Engineer: The target is succinate dehydrogenase assembly factor 1A, mitochondrial, from Dictyostelium discoideum.

Target sequence: MNTTPIRHSGLQKAVLSLYRSFLRVSNKKEMDNPSSSISNYIKTQFRLKATTIQKRDINKIESLLVKGKRQLEQIQDPEFSGFAVFTPKSK

Starting minibinder: SRRAFYMRLLESNNRSMAIAGRLFGESEAESRRVQRDDLREVAPDLSDAEIEAIVDKVIREAYG

Modelled complex:
């Protein structure tokens, strides 16, 4: 498959900017509710994606940025209390 | 204390941001500016000295 050369500085800056926005919002949420684990979840997801997604996979990174911006809007909702996670019983 | 928890939370998040900046090729100078600006926005009650202490620590860990 022929692809254009990867342009990296703008996309990388967008990834960093989004991550910073998540941490900033989570900071405020955790100050108001110290029992939440929002920032730890954000850091874990970032680390996982940074280690599993190739920086040259532009389409994947752009898709994650779109999803991430939507999630950021959700976390900024004053009624947001945490990520909705189904945690099945261990097994 | 609540202020101690607050300061640890800020430091932890800024550490993660500095590490991410290093990994994504952000210069040390740019990372310092970003960390400083973030702290001023998130925690306007911090003194300049407190901000610089956090920034210096996390930058040294990530870039040193």
């Amino acid at each position: 498959m022929n692809t254009t050369p990867i342009r990296h500085s703008g996309l990388q800056k967008a990834v960093l900017s989004l991550y910073r926005s998540f941490l900033r919002v989570s900071n405020k949420k955790e100050m108001d509710n110290p029992s939440s684990s929002i920032s730890n979840y954000i850091k874990t997801q970032f680390r996982l994606k940074a280690t599993t997604i190739q920086k040259r996979d532009i389409n994947k990174i752009e898709s994650l940025l779109v999803k991430g911006k939507r999630q950021l809007e959700q976390i900024q909702d004053p009624e947001f209390s945490g990520f909705a996670v189904f945690t099945p019983k261990s097994k | 204390s609540r202020r101690a928890f607050y300061m640890r939370l800020l430091e932890s998040n800024n550490r993660s941001m500095a590490i991410a900046g290093r990994l994504f090729g952000e210069s040390e100078a740019e990372s310092r500016r970003v960390q400083r600006d973030d702290l001023r926005e998130v925690a306007p009650d911090l003194s300049d000295a407190e901000i610089e202490a956090i920034v210096d620590k996390v930058i040294r860990e990530a870039y040193g």

Analyst: All structures and binding effects here are computed predictions, not measurements.

Engineer: What does F24V, in the binder's first helix, do?

Analyst: It is computed to be unfavorable. Binder F24 rests against target Q12, V15, L16 and F46, and with valine there the binder cannot be placed reliably. A short, branched side chain probably cannot cover this largely hydrophobic patch as the ring does. The starting sequence remains the working design.

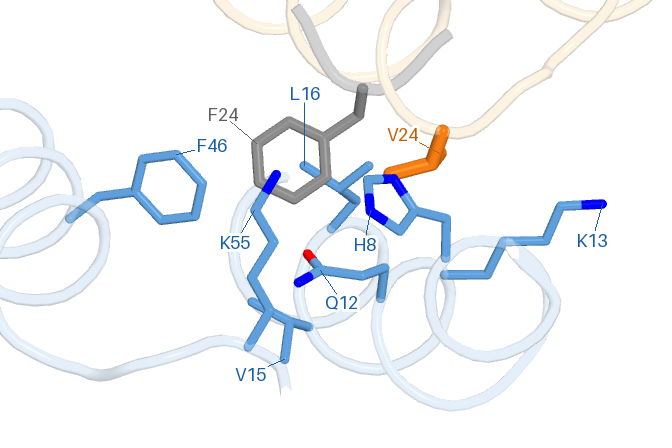
F24V near target Q12, V15, L16 and F46, with the old side chain gray, the new one orange and target residues blue. Each close-up shows one of several predicted models, with close polar atoms joined by dashes; the text follows the consensus of the predictions, so the two can differ.

Engineer: And V34A, in the second helix?

Analyst: That mutation is computed to be slightly favorable, so it enters the working design. Alanine touches target R20 as valine does. Meanwhile, binder D38 gains a salt bridge to target R20 and packing against R24, and binder M17 reaches target Y19. The smaller side chain may let its neighbors settle closer.

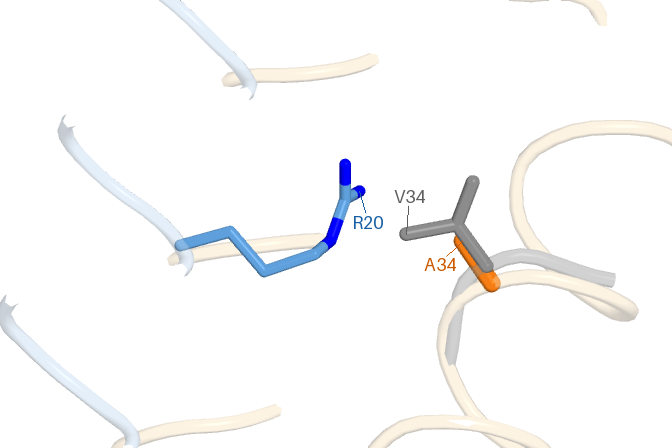
V34A beside target R20.

Engineer: How does S16A, in the first helix, fare?

Analyst: It comes out about neutral and is not kept. Either side chain lies against target K43, suggesting that the hydroxyl is dispensable. Contacts shift both ways elsewhere: binder F5 picks up target E30, for example, while binder N13 loses its hydrogen bond to target N27.

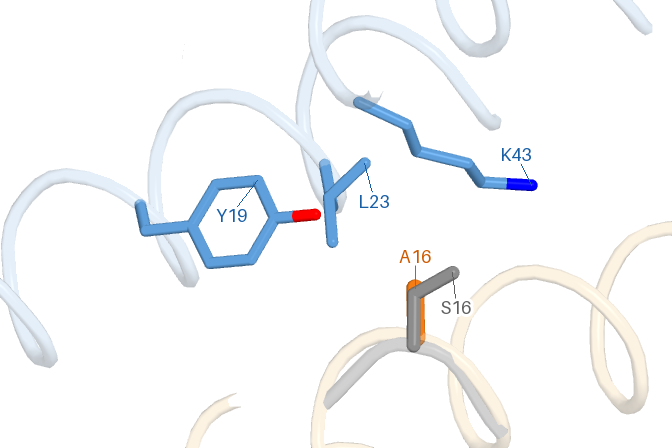
S16A with target Y19, L23 and K43.

Engineer: What about S12D, a turn earlier?

Analyst: This step is computed to be unfavorable, and serine stays. Binder S12 hydrogen-bonds to target K43, whereas aspartate only grazes that lysine despite its opposite charge. Binder M17 also loses packing against target Y19 and R20, and binder F5 leaves target P34. The added charge apparently does not make up for these losses.

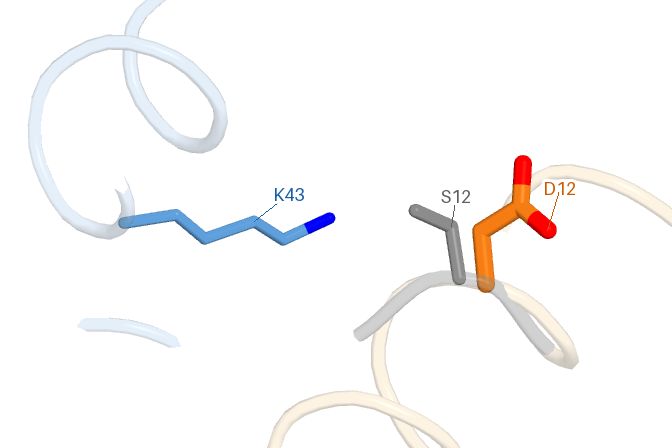
S12D next to target K43.

Engineer: Suppose R2K, S16A, A29E and D38S come together.

Analyst: The combination is computed to be favorable, and all four join the working design. Binder positions 2 and 29 have no lasting contact with the target before or after, and position 16 stays against target K43. In the second helix, D38S gives up salt bridges to target R20 and R24, while the serine hydrogen-bonds to R24 and still lies against it. No single mutation can take the credit, and S16A alone is about neutral.

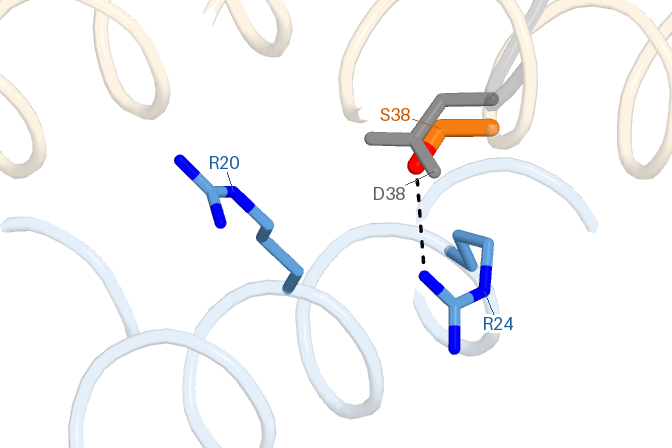
D38S with target R20 and R24.

Engineer: On that background, what comes of S12E?

Analyst: The computed effect is roughly neutral, so S12 is retained. Glutamate hardly meets target K43, and the serine's hydrogen bond goes. Binder L9 and N13 gain hydrogen bonds to target N27 and S26 respectively, the former through the backbone, while binder S38 loses its bond to target R24. These changes may cancel. Neither acid at position 12 forms a salt bridge with the lysine.

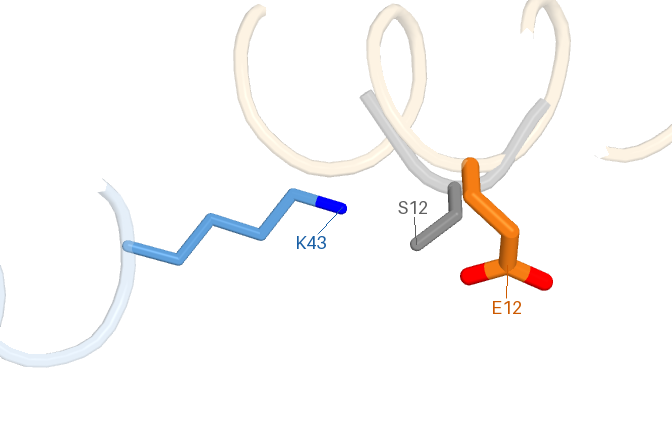
S12E near target K43.

Engineer: What happens with A16W?

Analyst: Tryptophan is computed to be strongly unfavorable and is dropped. Binder A16 sits against target K43, but the mutant yields no dependable bound arrangement. Since serine and alanine both fit, the likely explanation is too little room for the large ring system.

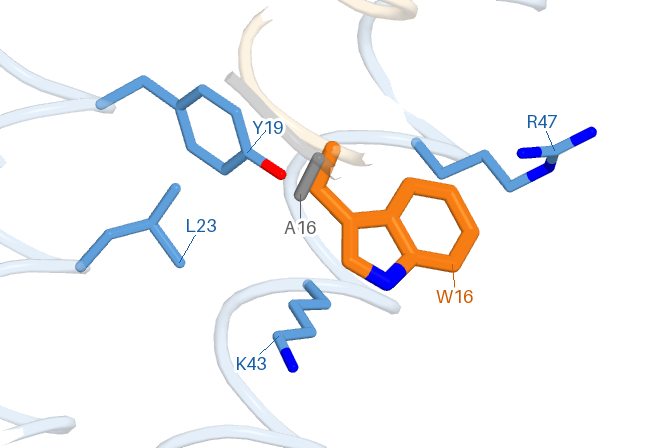
A16W among target Y19, L23, K43 and R47.

Engineer: And I19R, further along the first helix?

Analyst: It is computed to be favorable and is carried forward. Neither isoleucine nor arginine holds a consistent contact with the target, and binder F24 actually loses its packing against target Q12 and V15. The contacts do not explain this gain.

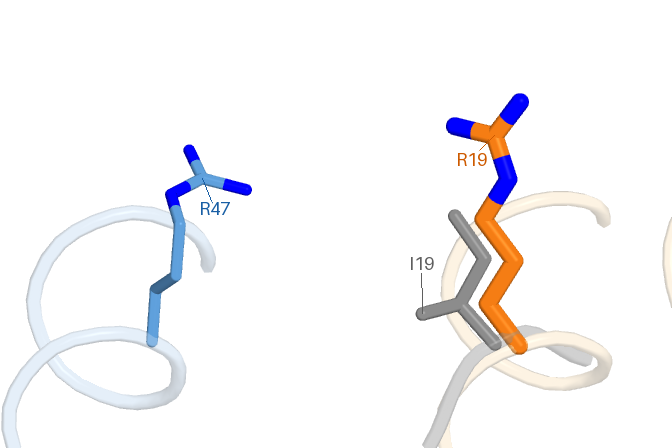
I19R with target R47.

Engineer: How does A16M compare with the working design?

Analyst: The mutation is computed to be strongly unfavorable, so alanine stays. Methionine keeps the contact with target K43 and adds Y19. However, binder F5 loses target P34, binder F24 loses target Q54, and binder S38 no longer hydrogen-bonds to target R24. Together with the tryptophan result, this suggests that bulk here pushes the rest of the interface out of position.

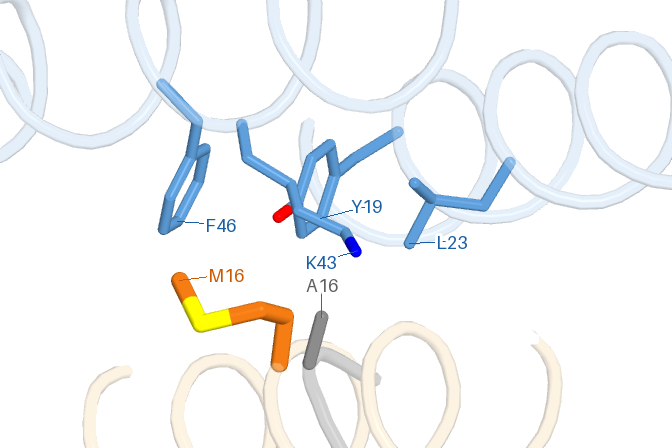
A16M among target Y19, L23, K43 and F46.

Engineer: What does F24E give?

Analyst: A change computed to be strongly unfavorable, and it is discarded. In the working design, the ring lies against target L16, F46, I53 and Q54. Glutamate instead touches target Q12 and forms a salt bridge with K55, while the neighboring binder L23 and E26 lose their packing on target Q54 and L16. An ion pair seems a poor substitute for covering that nonpolar surface.

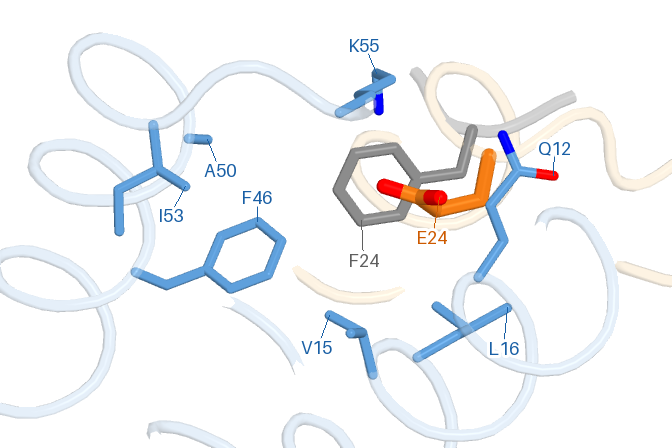
F24E with target Q12, L16, F46, I53 and K55.

Engineer: What about Y6R, near the start of the first helix?

Analyst: Arginine there is computed to be slightly favorable, and the working design takes it. It leans on target M31 just as tyrosine does, plausibly through the nonpolar stretch of its side chain. Binder F24 also regains target Q12, though the cause of the small improvement is uncertain.

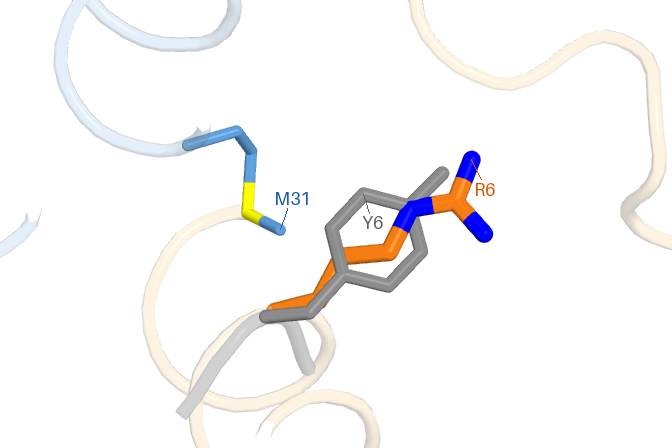
Y6R beside target M31.

Engineer: How does M17S, in the same helix, turn out?

Analyst: Essentially no change is computed, and methionine stays. Binder M17 packs against target R20 and L23, whereas serine makes side-chain and backbone hydrogen bonds with R20. Some packing disappears elsewhere, including binder A34 against target R20. The new polar contacts may roughly offset what is lost.

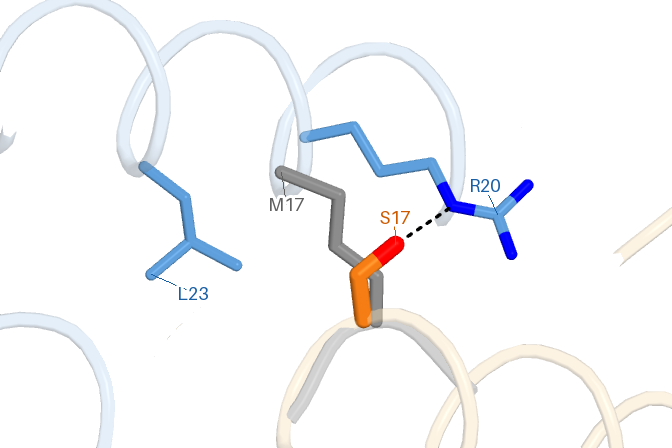
M17S with target R20 and L23.

Engineer: And M17E?

Analyst: That one is computed to be unfavorable and is not adopted. Glutamate still lies against target R20 and adds a salt bridge to it, but gives up target L23. Binder N13 also loses target L23, and binder L9 loses target N27. Because serine is tolerated without that leucine contact, lost packing at position 17 is unlikely to be the whole reason. A charge may be costly in this partly nonpolar site.

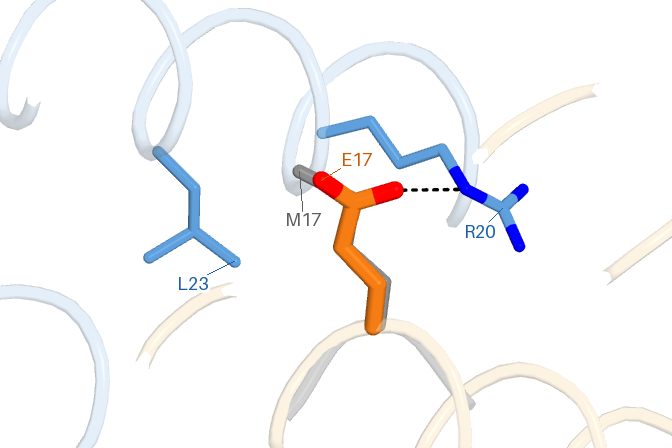
M17E beside target R20 and L23.

Engineer: What does L23Q do, near the end of the binder's first helix?

Analyst: It is computed to be about neutral, leaving the working design as it is. Binder L23 touches target Q54, while glutamine only brushes target A50 and K55. Binder F24 loses target I53 and Q54 too, which suggests that these particular contacts contribute little.

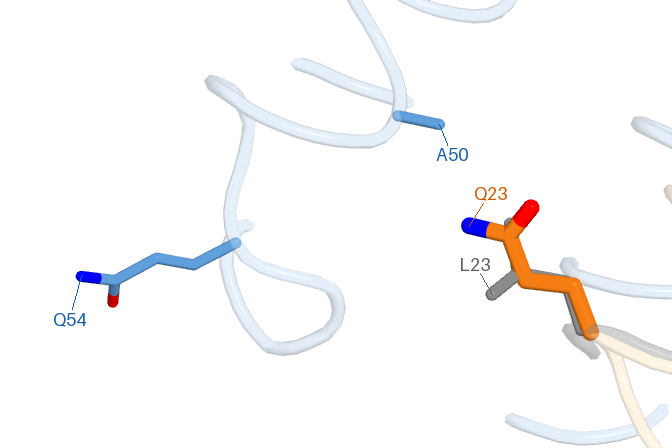
Binder L23Q near target A50 and Q54.

Engineer: Which design comes out best overall?

Analyst: The one carrying R2K, Y6R, S16A, I19R, A29E, V34A and D38S. It is computed to be far more favorable than the start, with moderate confidence in its predicted interface.

Final sequence: SKRAFRMRLLESNNRAMARAGRLFGESEEESRRAQRDSLREVAPDLSDAEIEAIVDKVIREAYG

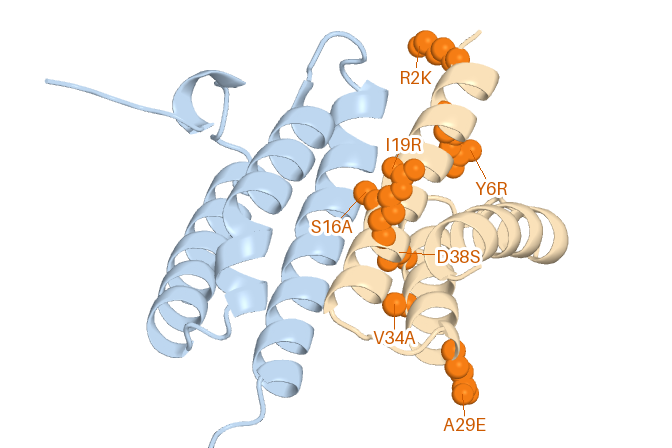
The whole final complex, with the target pale blue, the binder pale orange and side chains that differ from the start as orange spheres.

Engineer: So what does this target want from a binder?

Analyst: The predictions favor a large hydrophobic side chain, here phenylalanine, at binder position 24 against target L16 and F46. They also favor a small one, alanine or serine, at position 16 against target Y19 and K43. Binder S12 and N13 supply hydrogen bonds to target K43, and position 17 accepts methionine or serine beside target R20. Binder F5, L9 and A20 add packing, but they and N13 are never varied.

In the second helix, alanine is slightly preferred to valine at position 34, facing target R20, while binder S38, E41 and V42 engage target R24. The serine is supported only as part of a combination. Arginine is favored at binder position 19, without a clear structural reason, and slightly at position 6.

The predictions argue against bulk at binder position 16, valine or glutamate at 24, aspartate at 12 and glutamate at 17. Although this target surface is rich in lysine and arginine, none of the single mutations to an acid improves predicted binding, even when a salt bridge forms.